Researcher: The target is the RsaL-like HTH domain-containing protein from Burkholderia mayonis.

Target sequence: MKIAAECDITPSAAADLRKTLGLTQRQFWGSVGSSQESGHWFETGRRKGIPRPIRILIFLRYIAKLEFDVSTPDAAESVVKVGGEISAKIAAQRAENDAKVAAQRARELAAVAKRAAA

Starting minibinder: SEEEDKKNAKKIIKQYANLIKYIFKNHIEFFSDENNPLAEIALDILLYFGMYSEARPIIEKRLKKAKSEKTKKKLEFLLKRLDELKAEGYDLN

The predicted pose of the binder on its target:
């Protein structure tokens, strides 16, 4: 599952991310303000959703790869740079999807026109 | 506990507040990019911790640029909610 924003972080997406990173439940969930026990509940479906503050921290720490102990101008410039990179990827994917939809519509219109000419 | 987890997460998030103030001061254009999820998170943090003087001009600029009625209603709701929170005394300390 591709995570482009904090709202994409479902319990299953978080579990997959944790496993891909090679982290234990204690390591992963502890780093974002939760406990191993709460993390287990999220991952097993005992709780339907991850609280928003925790989803924000997961995104910042593991998707954007920003250290939570950042307060320097260099760290802020990195946030601006990383945000621009993520934005460019989203814009490119959106443009690709729009092109596919337009191509399919053009094919459909051409097929209708061909049938009418027969 | 669930409540303790939320409290700890909020404390960690607050550490980003000074970094976001720096970006507001030096890179205001960062907040205008609709495709930038870090800009969305940064705005959420401003609102979450009562940094309303920073959040308001960002929301107002987005409202001026909004094209869909859904987006306009969401932004208007945020401005209204911001005014309610200020009236209730929720400010960043």
């Amino acid at each position: 599952m591709k995570i482009a924003a904090e709202c994409d972080i479902t319990p299953s997406a978080a579990a997959d991310l944790r496993k891909t990173l090679g982290l234990t439940q204690r390591q992963f969930w502890g780093s974002v303000g939760s406990s191993q026990e709460s993390g287990h509940w999220f991952e097993t479906g005992r709780r339907k959703g991850i609280p928003r503050p925790i989803r924000i921290l997961i995104f910042l720490r593991y998707i954007a790869k920003l250290e939570f102990d950042v307060s320097t101008p260099d760290a802020a410039e990195s946030v601006v740079k990383v945000g621009g990179e993520i934005s460019a990827k989203i814009a490119a994917q959106r443009a690709e999807n729009d092109a596919k939809v337009a191509a399919q519509r053009a094919r459909e219109l051409a097929a209708v026109a061909k049938r009418a000419a027969a | 506990s669930e409540e303790e987890d939320k409290k700890n997460a909020k404390k960690i998030i607050k550490q980003y507040a000074n970094l976001i103030k720096y970006i507001f001061k030096n890179h205001i254009e960062f907040f205008s990019d609709e495709n930038n999820p870090l800009a969305e998170i940064a705005l959420d943090i401003l609102l979450y911790f009562g940094m309303y003087s920073e959040a308001r001009p960002i929301i107002e600029k987005r409202l001026k640029k909004a094209k869909s009625e859904k987006t306009k209603k969401k932004l208007e709701f945020l401005l209204k909610r911001l005014d309610e929170l200020k009236a209730e005394g929720y400010d960043l300390n």

Modeller: Every structure and outcome here is a computed prediction, untested by experiment.

Researcher: The first round gives the binder arginine in place of Lys6, valine in place of Ile13 and serine in place of Leu19. Gain, loss or no change?

Modeller: A large predicted loss, so the starting design remains the current lead. Lys6 rests on target Pro51, Ile13 on target Pro53, Ile56 and Leu57, and Leu19 on target Ala75 and Ala76. The variant has no reliable placement, perhaps because valine and serine cover less hydrophobic surface.

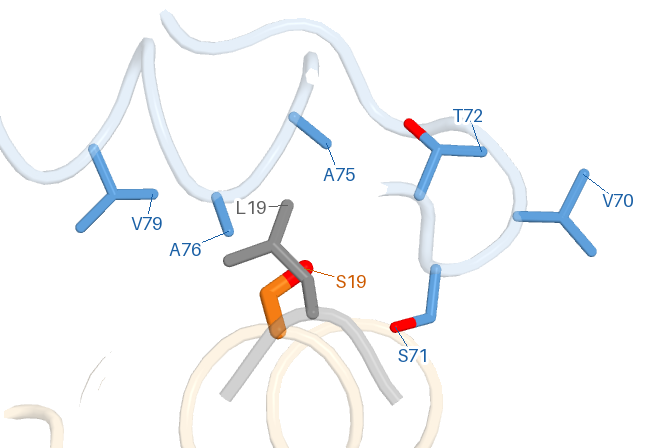
Serine (orange) in place of binder Leu19 (gray), with target residues including Ala75, Ala76 and Val79 in blue. Only one of the repeated predictions is pictured each time, with dashes for its possible hydrogen bonds; the description keeps to bonds found in a majority of the models.

Researcher: With tyrosine in place of Glu2, glycine in place of Asp5 and aspartate in place of Tyr16, is the binder a weaker or stronger partner?

Modeller: Much weaker, the prediction suggests, with no dependable pose. Originally Glu2 touches target Arg47, Asp5 hydrogen-bonds to target Ser34 and Ser38, and Tyr16 lies against target Leu60 and Phe68 while bonding to the Glu67 backbone. Glycine cannot make Asp5's side-chain bonds, and aspartate probably suits the ring's greasy site poorly.

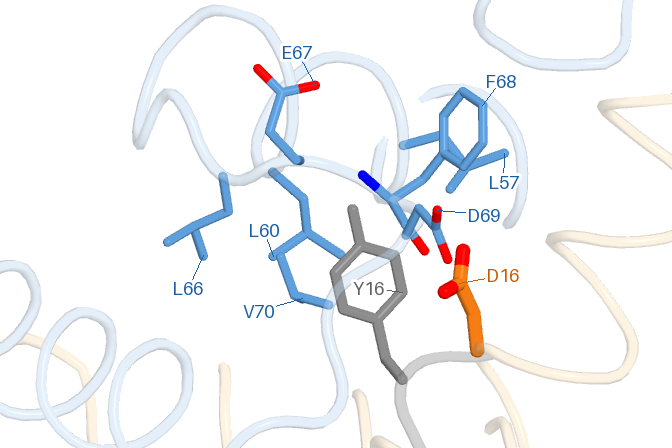
Aspartate in place of binder Tyr16, overlaid on the earlier pose by target Leu60, Glu67 and Phe68.

Researcher: Suppose the binder takes glutamate in place of Tyr16 and glutamine in place of Asn35. What happens to binding?

Modeller: Predicted binding decreases sharply, and the pose is uncertain. An acid again replaces the ring, but the other change could also disturb Asn35's hydrogen bond to target Arg94 and its packing against target Ser87 and Ile90.

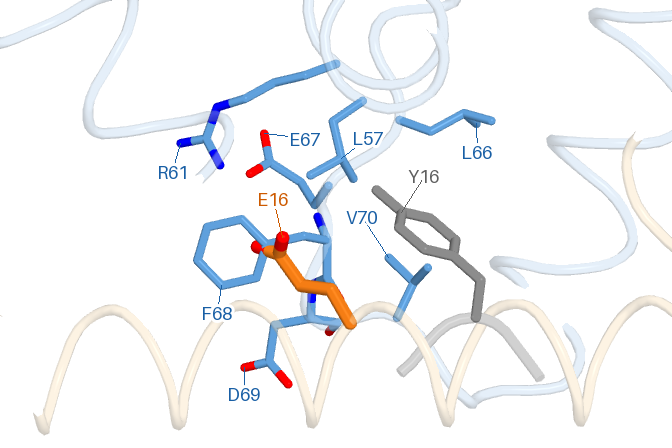
Glutamate in place of binder Tyr16, overlaid on the earlier pose by target Leu57, Leu66 and Phe68.

Researcher: After glutamate in place of Tyr16 and aspartate in place of Asn36, does binding go down?

Modeller: Yes, far down in the prediction, without a clear pose. Asn36 normally touches target Gly83. Every variant with an acid at binder position 16 fares badly, suggesting the ring matters, though none changes it alone.

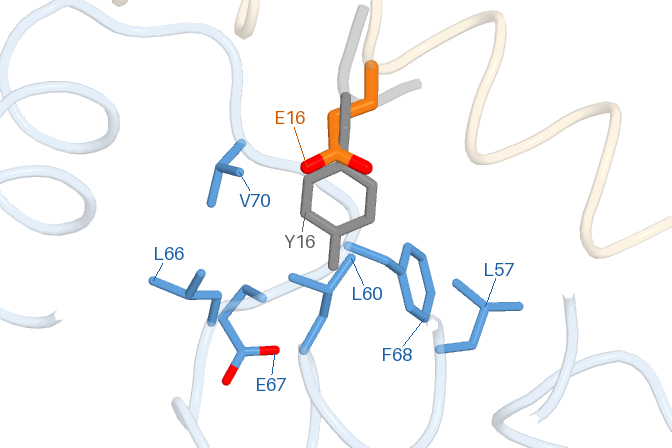
Glutamate in place of binder Tyr16, overlaid on the earlier pose by target Leu60 and Phe68.

Researcher: Up, down or flat for asparagine in place of Asp5, glutamate in place of Tyr22 and methionine in place of Leu38?

Modeller: Steeply down, as modelled, with no trustworthy placement. Leu38, on the binder's third helix, nestles among target Phe59, Ala64, Leu66, Val79, Val82 and Gly83, where longer methionine may fit badly. Glutamate also removes the Tyr22 ring that covers target Pro73 and Ala76.

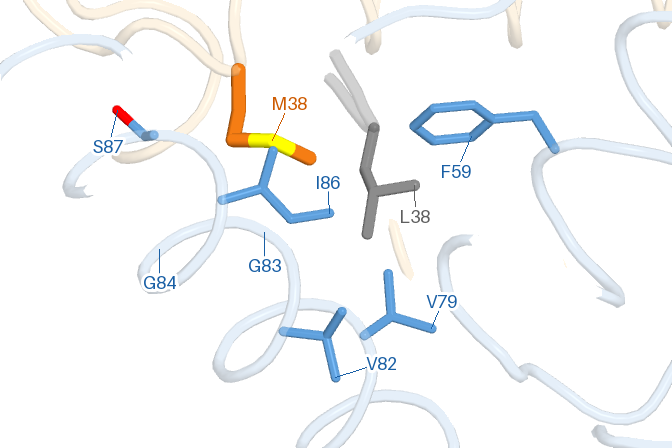
Methionine in place of binder Leu38, overlaid on the earlier pose by target Phe59, Val79 and Val82.

Researcher: Gain, loss or no change from aspartate in place of Glu2 and tyrosine in place of Phe30?

Modeller: A heavy computed loss, with the pose unresolved. Phe30, on the binder's second helix, leans on target Val79 and Val80, which offer an added hydroxyl no polar side chain. The shorter aspartate may also struggle to reach target Arg47.

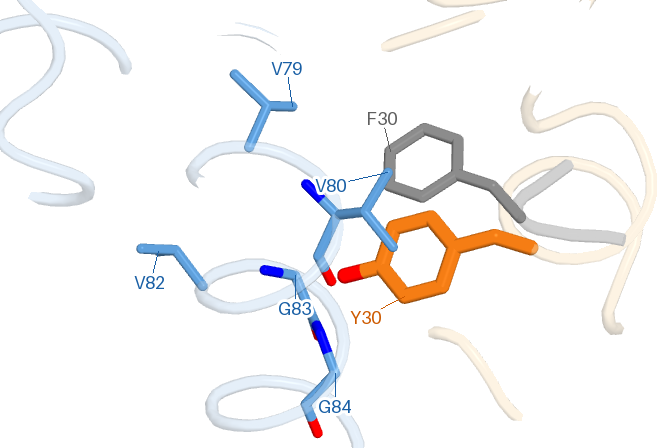
Tyrosine in place of binder Phe30, overlaid on the earlier pose by target Val79 and Val80.

Researcher: Is a binder with glutamate in place of Phe30 and tyrosine in place of Ile41 weaker or stronger?

Modeller: Far weaker by prediction, and it cannot be placed confidently. Glutamate would bring charge to those same valines, while tyrosine may crowd the spot where Ile41 meets target Phe59 and Leu60.

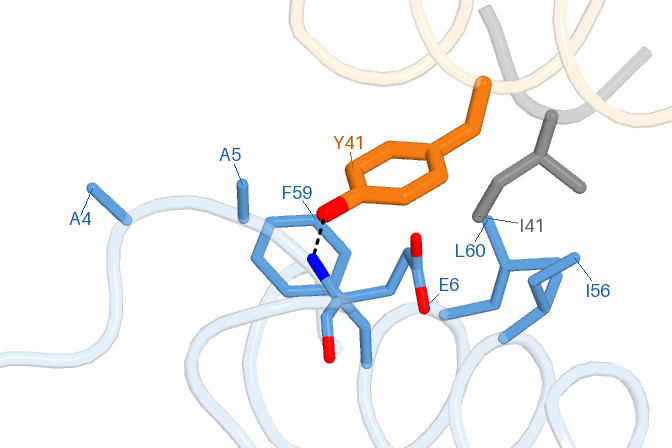
Tyrosine in place of binder Ile41, with target Ile56, Phe59 and Leu60.

Researcher: What happens with arginine in place of Tyr22 and isoleucine in place of Leu38?

Modeller: Expected binding decreases greatly, and no convincing pose emerges. Arginine is probably a poor substitute for a ring against target Pro73 and Ala76. Isoleucine stays hydrophobic but branches nearer the backbone, which may not suit leucine's pocket.

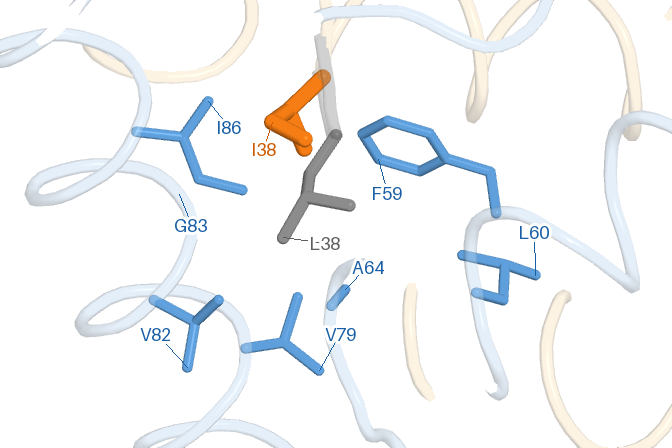
Isoleucine in place of binder Leu38, overlaid on the earlier pose by target Phe59, Ala64 and Val79.

Researcher: Does binding fall with glutamate in place of Leu19 and isoleucine in place of Leu38?

Modeller: Yes, it is predicted to fall a long way, leaving the pose in doubt. Besides the altered branching, a charge replaces the leucine facing target Ala75 and Ala76, and burying an unpaired charge is usually costly.

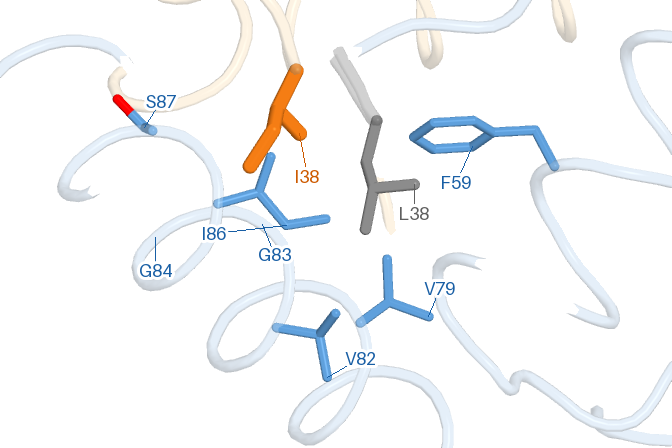
Isoleucine in place of binder Leu38, overlaid on the earlier pose by target Phe59, Val82 and Gly83.

Researcher: Up, down or flat for aspartate in place of Glu2, valine in place of Tyr22 and arginine in place of Glu34?

Modeller: Far down, as computed, with no reliable arrangement. Valine probably covers target Pro73 and Ala76 less well. Glu34 only grazes target Arg94, but an arginine there could repel it.

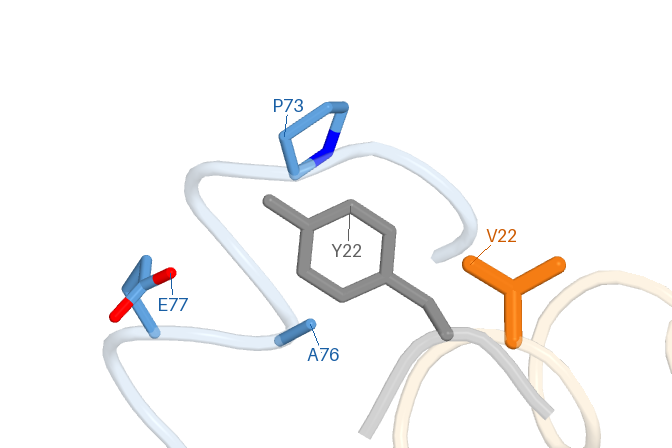
Valine in place of binder Tyr22, overlaid on the earlier pose by target Pro73, Ala76 and Glu77.

Researcher: Gain, loss or no change from proline in place of Asp5, leucine in place of Ala9 and tryptophan in place of Tyr22?

Modeller: A large predicted loss, without a settled pose. Proline gives up Asp5's hydrogen bonds and may distort the binder's first helix. Leucine may be too big where Ala9 meets target Pro53, as may tryptophan beside target Pro73.

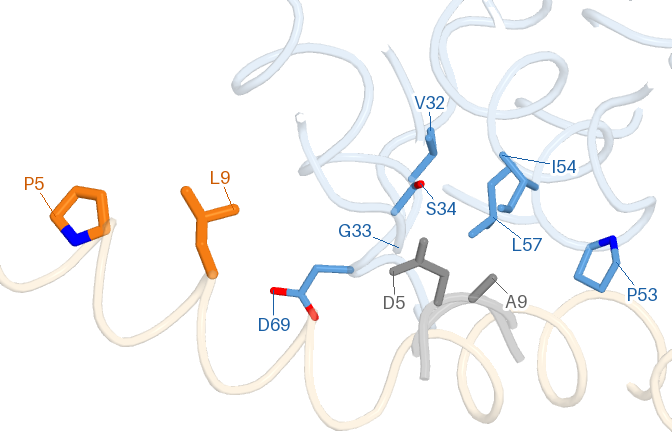
Leucine in place of binder Ala9 and proline in place of Asp5, overlaid on the earlier pose by target Ser34 and Pro53.

Researcher: Weaker or stronger with tyrosine in place of Leu19, isoleucine in place of Leu38 and leucine in place of Ile41?

Modeller: Much weaker as modelled, and the binder shifts. Tyr19 hydrogen-bonds to target Glu6, Ile38 leaves the pocket for target Ser31, Val32, Gly33 and Leu57, and Leu41 moves to target Arg61 and Phe68. Contacts with target Pro73 and Glu77 are lost. Shape seems to matter alongside hydrophobicity, and the starting design is still the current lead.

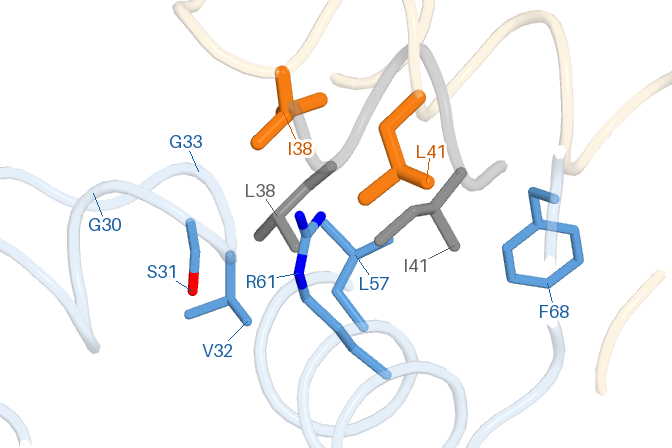
Isoleucine in place of binder Leu38 and leucine in place of Ile41, with the old binder overlaid on the new pose by target Val32, Leu57 and Phe68.

Researcher: What happens with lysine in place of Glu60 and serine in place of Glu88?

Modeller: Predicted binding increases greatly, making this the current lead. These positions, on the binder's fourth and fifth helices, have no persistent target contact before or after. Elsewhere, binder Glu2 gains packing against target Pro51, and Asp5 a salt bridge to target Arg47. Reduced negative charge might help indirectly, but the contacts do not show how.

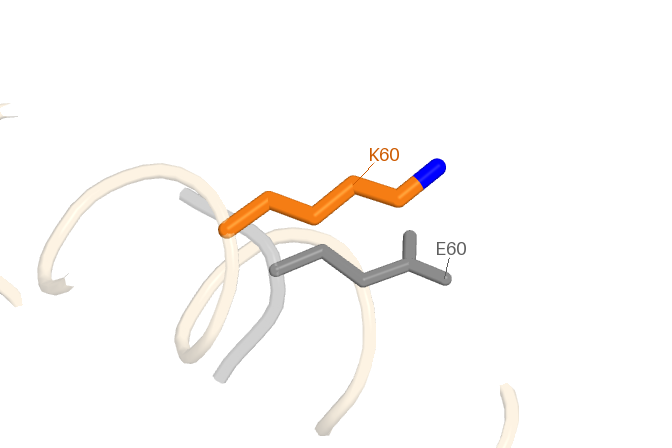
Lysine in place of binder Glu60, with no target residue near enough to draw.

Researcher: Does binding go down after proline in place of Asn18, threonine in place of Ile23 and valine in place of Ile58?

Modeller: No, it is predicted to rise, and all three join the current lead. Thr23 keeps target Val79 but lets go of Ala76, position 18 still just brushes target Ser71, and position 58 still lacks a lasting contact. Binder Glu2 gains a salt bridge to target Arg47, while binder Gln15 and Tyr16 pick up target Phe68 and Leu57 respectively. Hydrogen bonds to target Ser34 and Glu77 disappear, as does Leu19's contact with target Ala76. Proline may reshape the first helix, though its effect is not isolated.

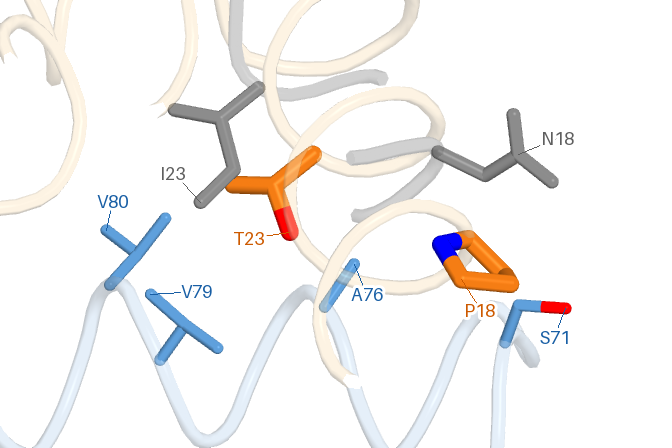
Threonine in place of binder Ile23 and proline in place of Asn18, with target Ser71, Ala76 and Val79.

Researcher: Up, down or flat for phenylalanine in place of Glu2 and tyrosine in place of His27?

Modeller: Sharply down in the prediction, with no credible pose. Phenylalanine cannot keep the salt bridge to target Arg47, and tyrosine may be too bulky where His27, in a binder loop, meets target Ala76 and Val80.

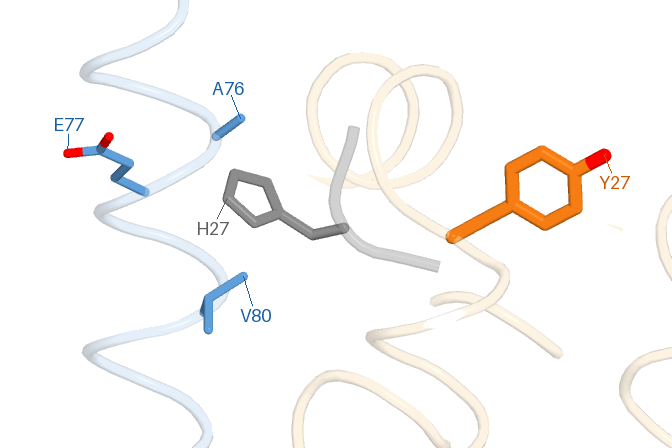
Tyrosine in place of binder His27, overlaid on the earlier pose by target Ala76, Glu77 and Val80.

Researcher: Gain, loss or no change from tyrosine in place of His27 and phenylalanine in place of Tyr48?

Modeller: A large computed loss, again with uncertain placement. Binder Tyr48 has no consistent target contact, so suspicion falls on the repeated change at His27, although Tyr48 could matter to the fold.

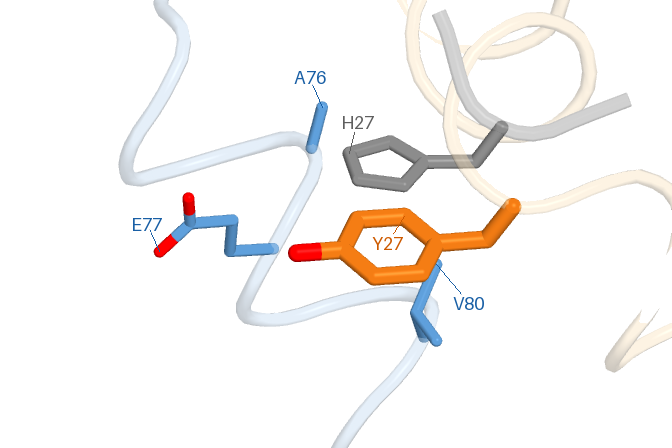
Tyrosine in place of binder His27, overlaid on the earlier pose by target Ala76 and Val80.

Researcher: Weaker or stronger with aspartate in place of Glu2, isoleucine in place of Phe30 and lysine in place of Leu92?

Modeller: Far weaker by prediction, in a shifted pose. Asp2 loses the salt bridge to target Arg47, and Ile30 keeps target Val80 but loses Val79. Lys92 retains neither leucine's packing against target Ile56 nor its backbone hydrogen bond to target Arg52. Any of these could contribute.

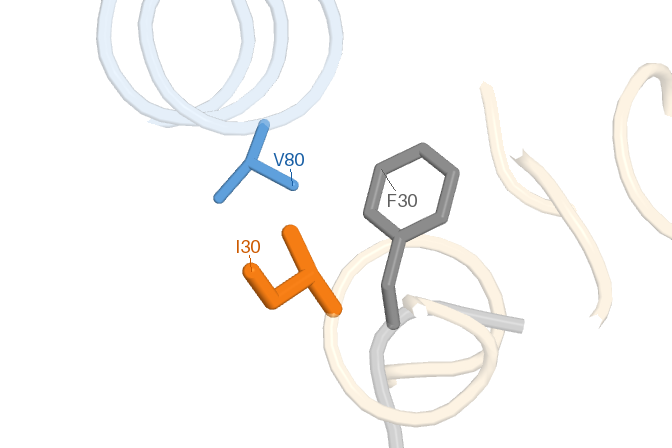
Isoleucine in place of binder Phe30, with the old binder overlaid on the new pose by target Val80.

Researcher: Does binding drop with asparagine in place of Lys10, leucine in place of Ile12 and histidine in place of Leu92?

Modeller: Yes, predicted binding drops, though less than in the previous round. Asn10 keeps target Pro53 and Leu12 adds target Val32 to Leu57, but His92 makes no stable contact. Binder Leu38 trades target Phe59 for Val82, and Asn35 loses its backbone bond to target Ser87. Both replacements of Leu92 lose its contacts, suggesting leucine is useful there.

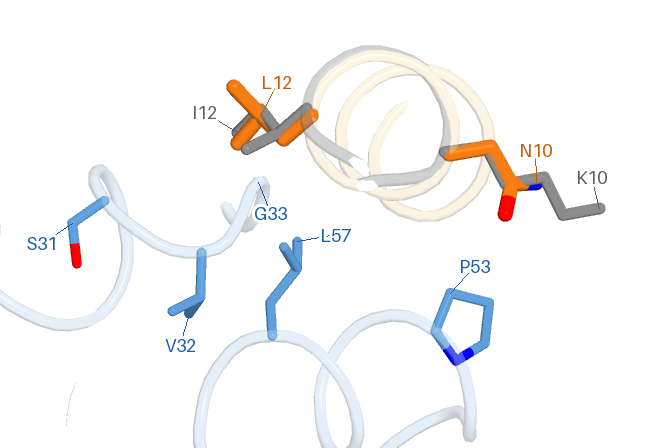
Leucine in place of binder Ile12 and asparagine in place of Lys10, with target Val32, Pro53 and Leu57.

Researcher: Which design is best overall?

Modeller: The current lead from round fourteen, carrying Pro18, Thr23, Val58, Lys60 and Ser88. It is predicted to bind far better than the start, with a confidently modelled interface.

Final sequence: SEEEDKKNAKKIIKQYAPLIKYTFKNHIEFFSDENNPLAEIALDILLYFGMYSEARPVIKKRLKKAKSEKTKKKLEFLLKRLDELKASGYDLN

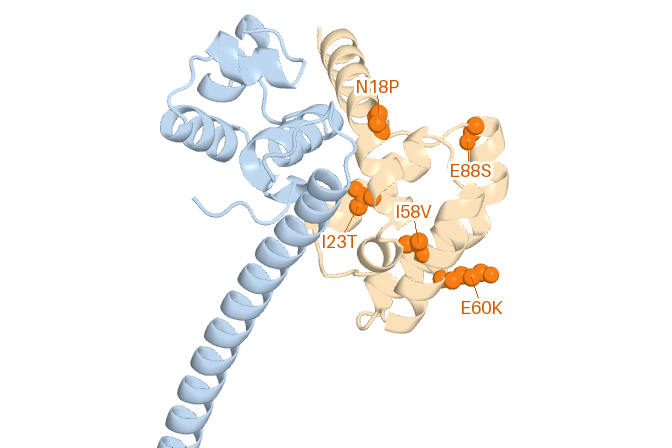
The final complex, with the target pale blue, the binder pale orange and side chains that differ from the start as orange spheres.

Researcher: What does this target want from a binder?

Modeller: The predictions favor a closely fitted hydrophobic face. That means binder Ile13 against target Pro53, Ile56 and Leu57, aromatic Tyr16 against target Leu60 and Phe68, and Leu38 and Ile41 around target Phe59. Binder Leu19, Tyr22, His27 and Phe30 cover the target helix from Pro73 to Val80, and binder Leu92 covers target Ile56. Acids at binder positions 2 and 5 pair with target Arg47, and one at 44 with target Arg52.

They disfavor charges on that hydrophobic face, and even modest alterations of bulk or branching at binder positions 30 and 38. The predicted gains come with changes mostly outside or at the edge of the interface. Since every round combines changes, each single-position preference remains an inference.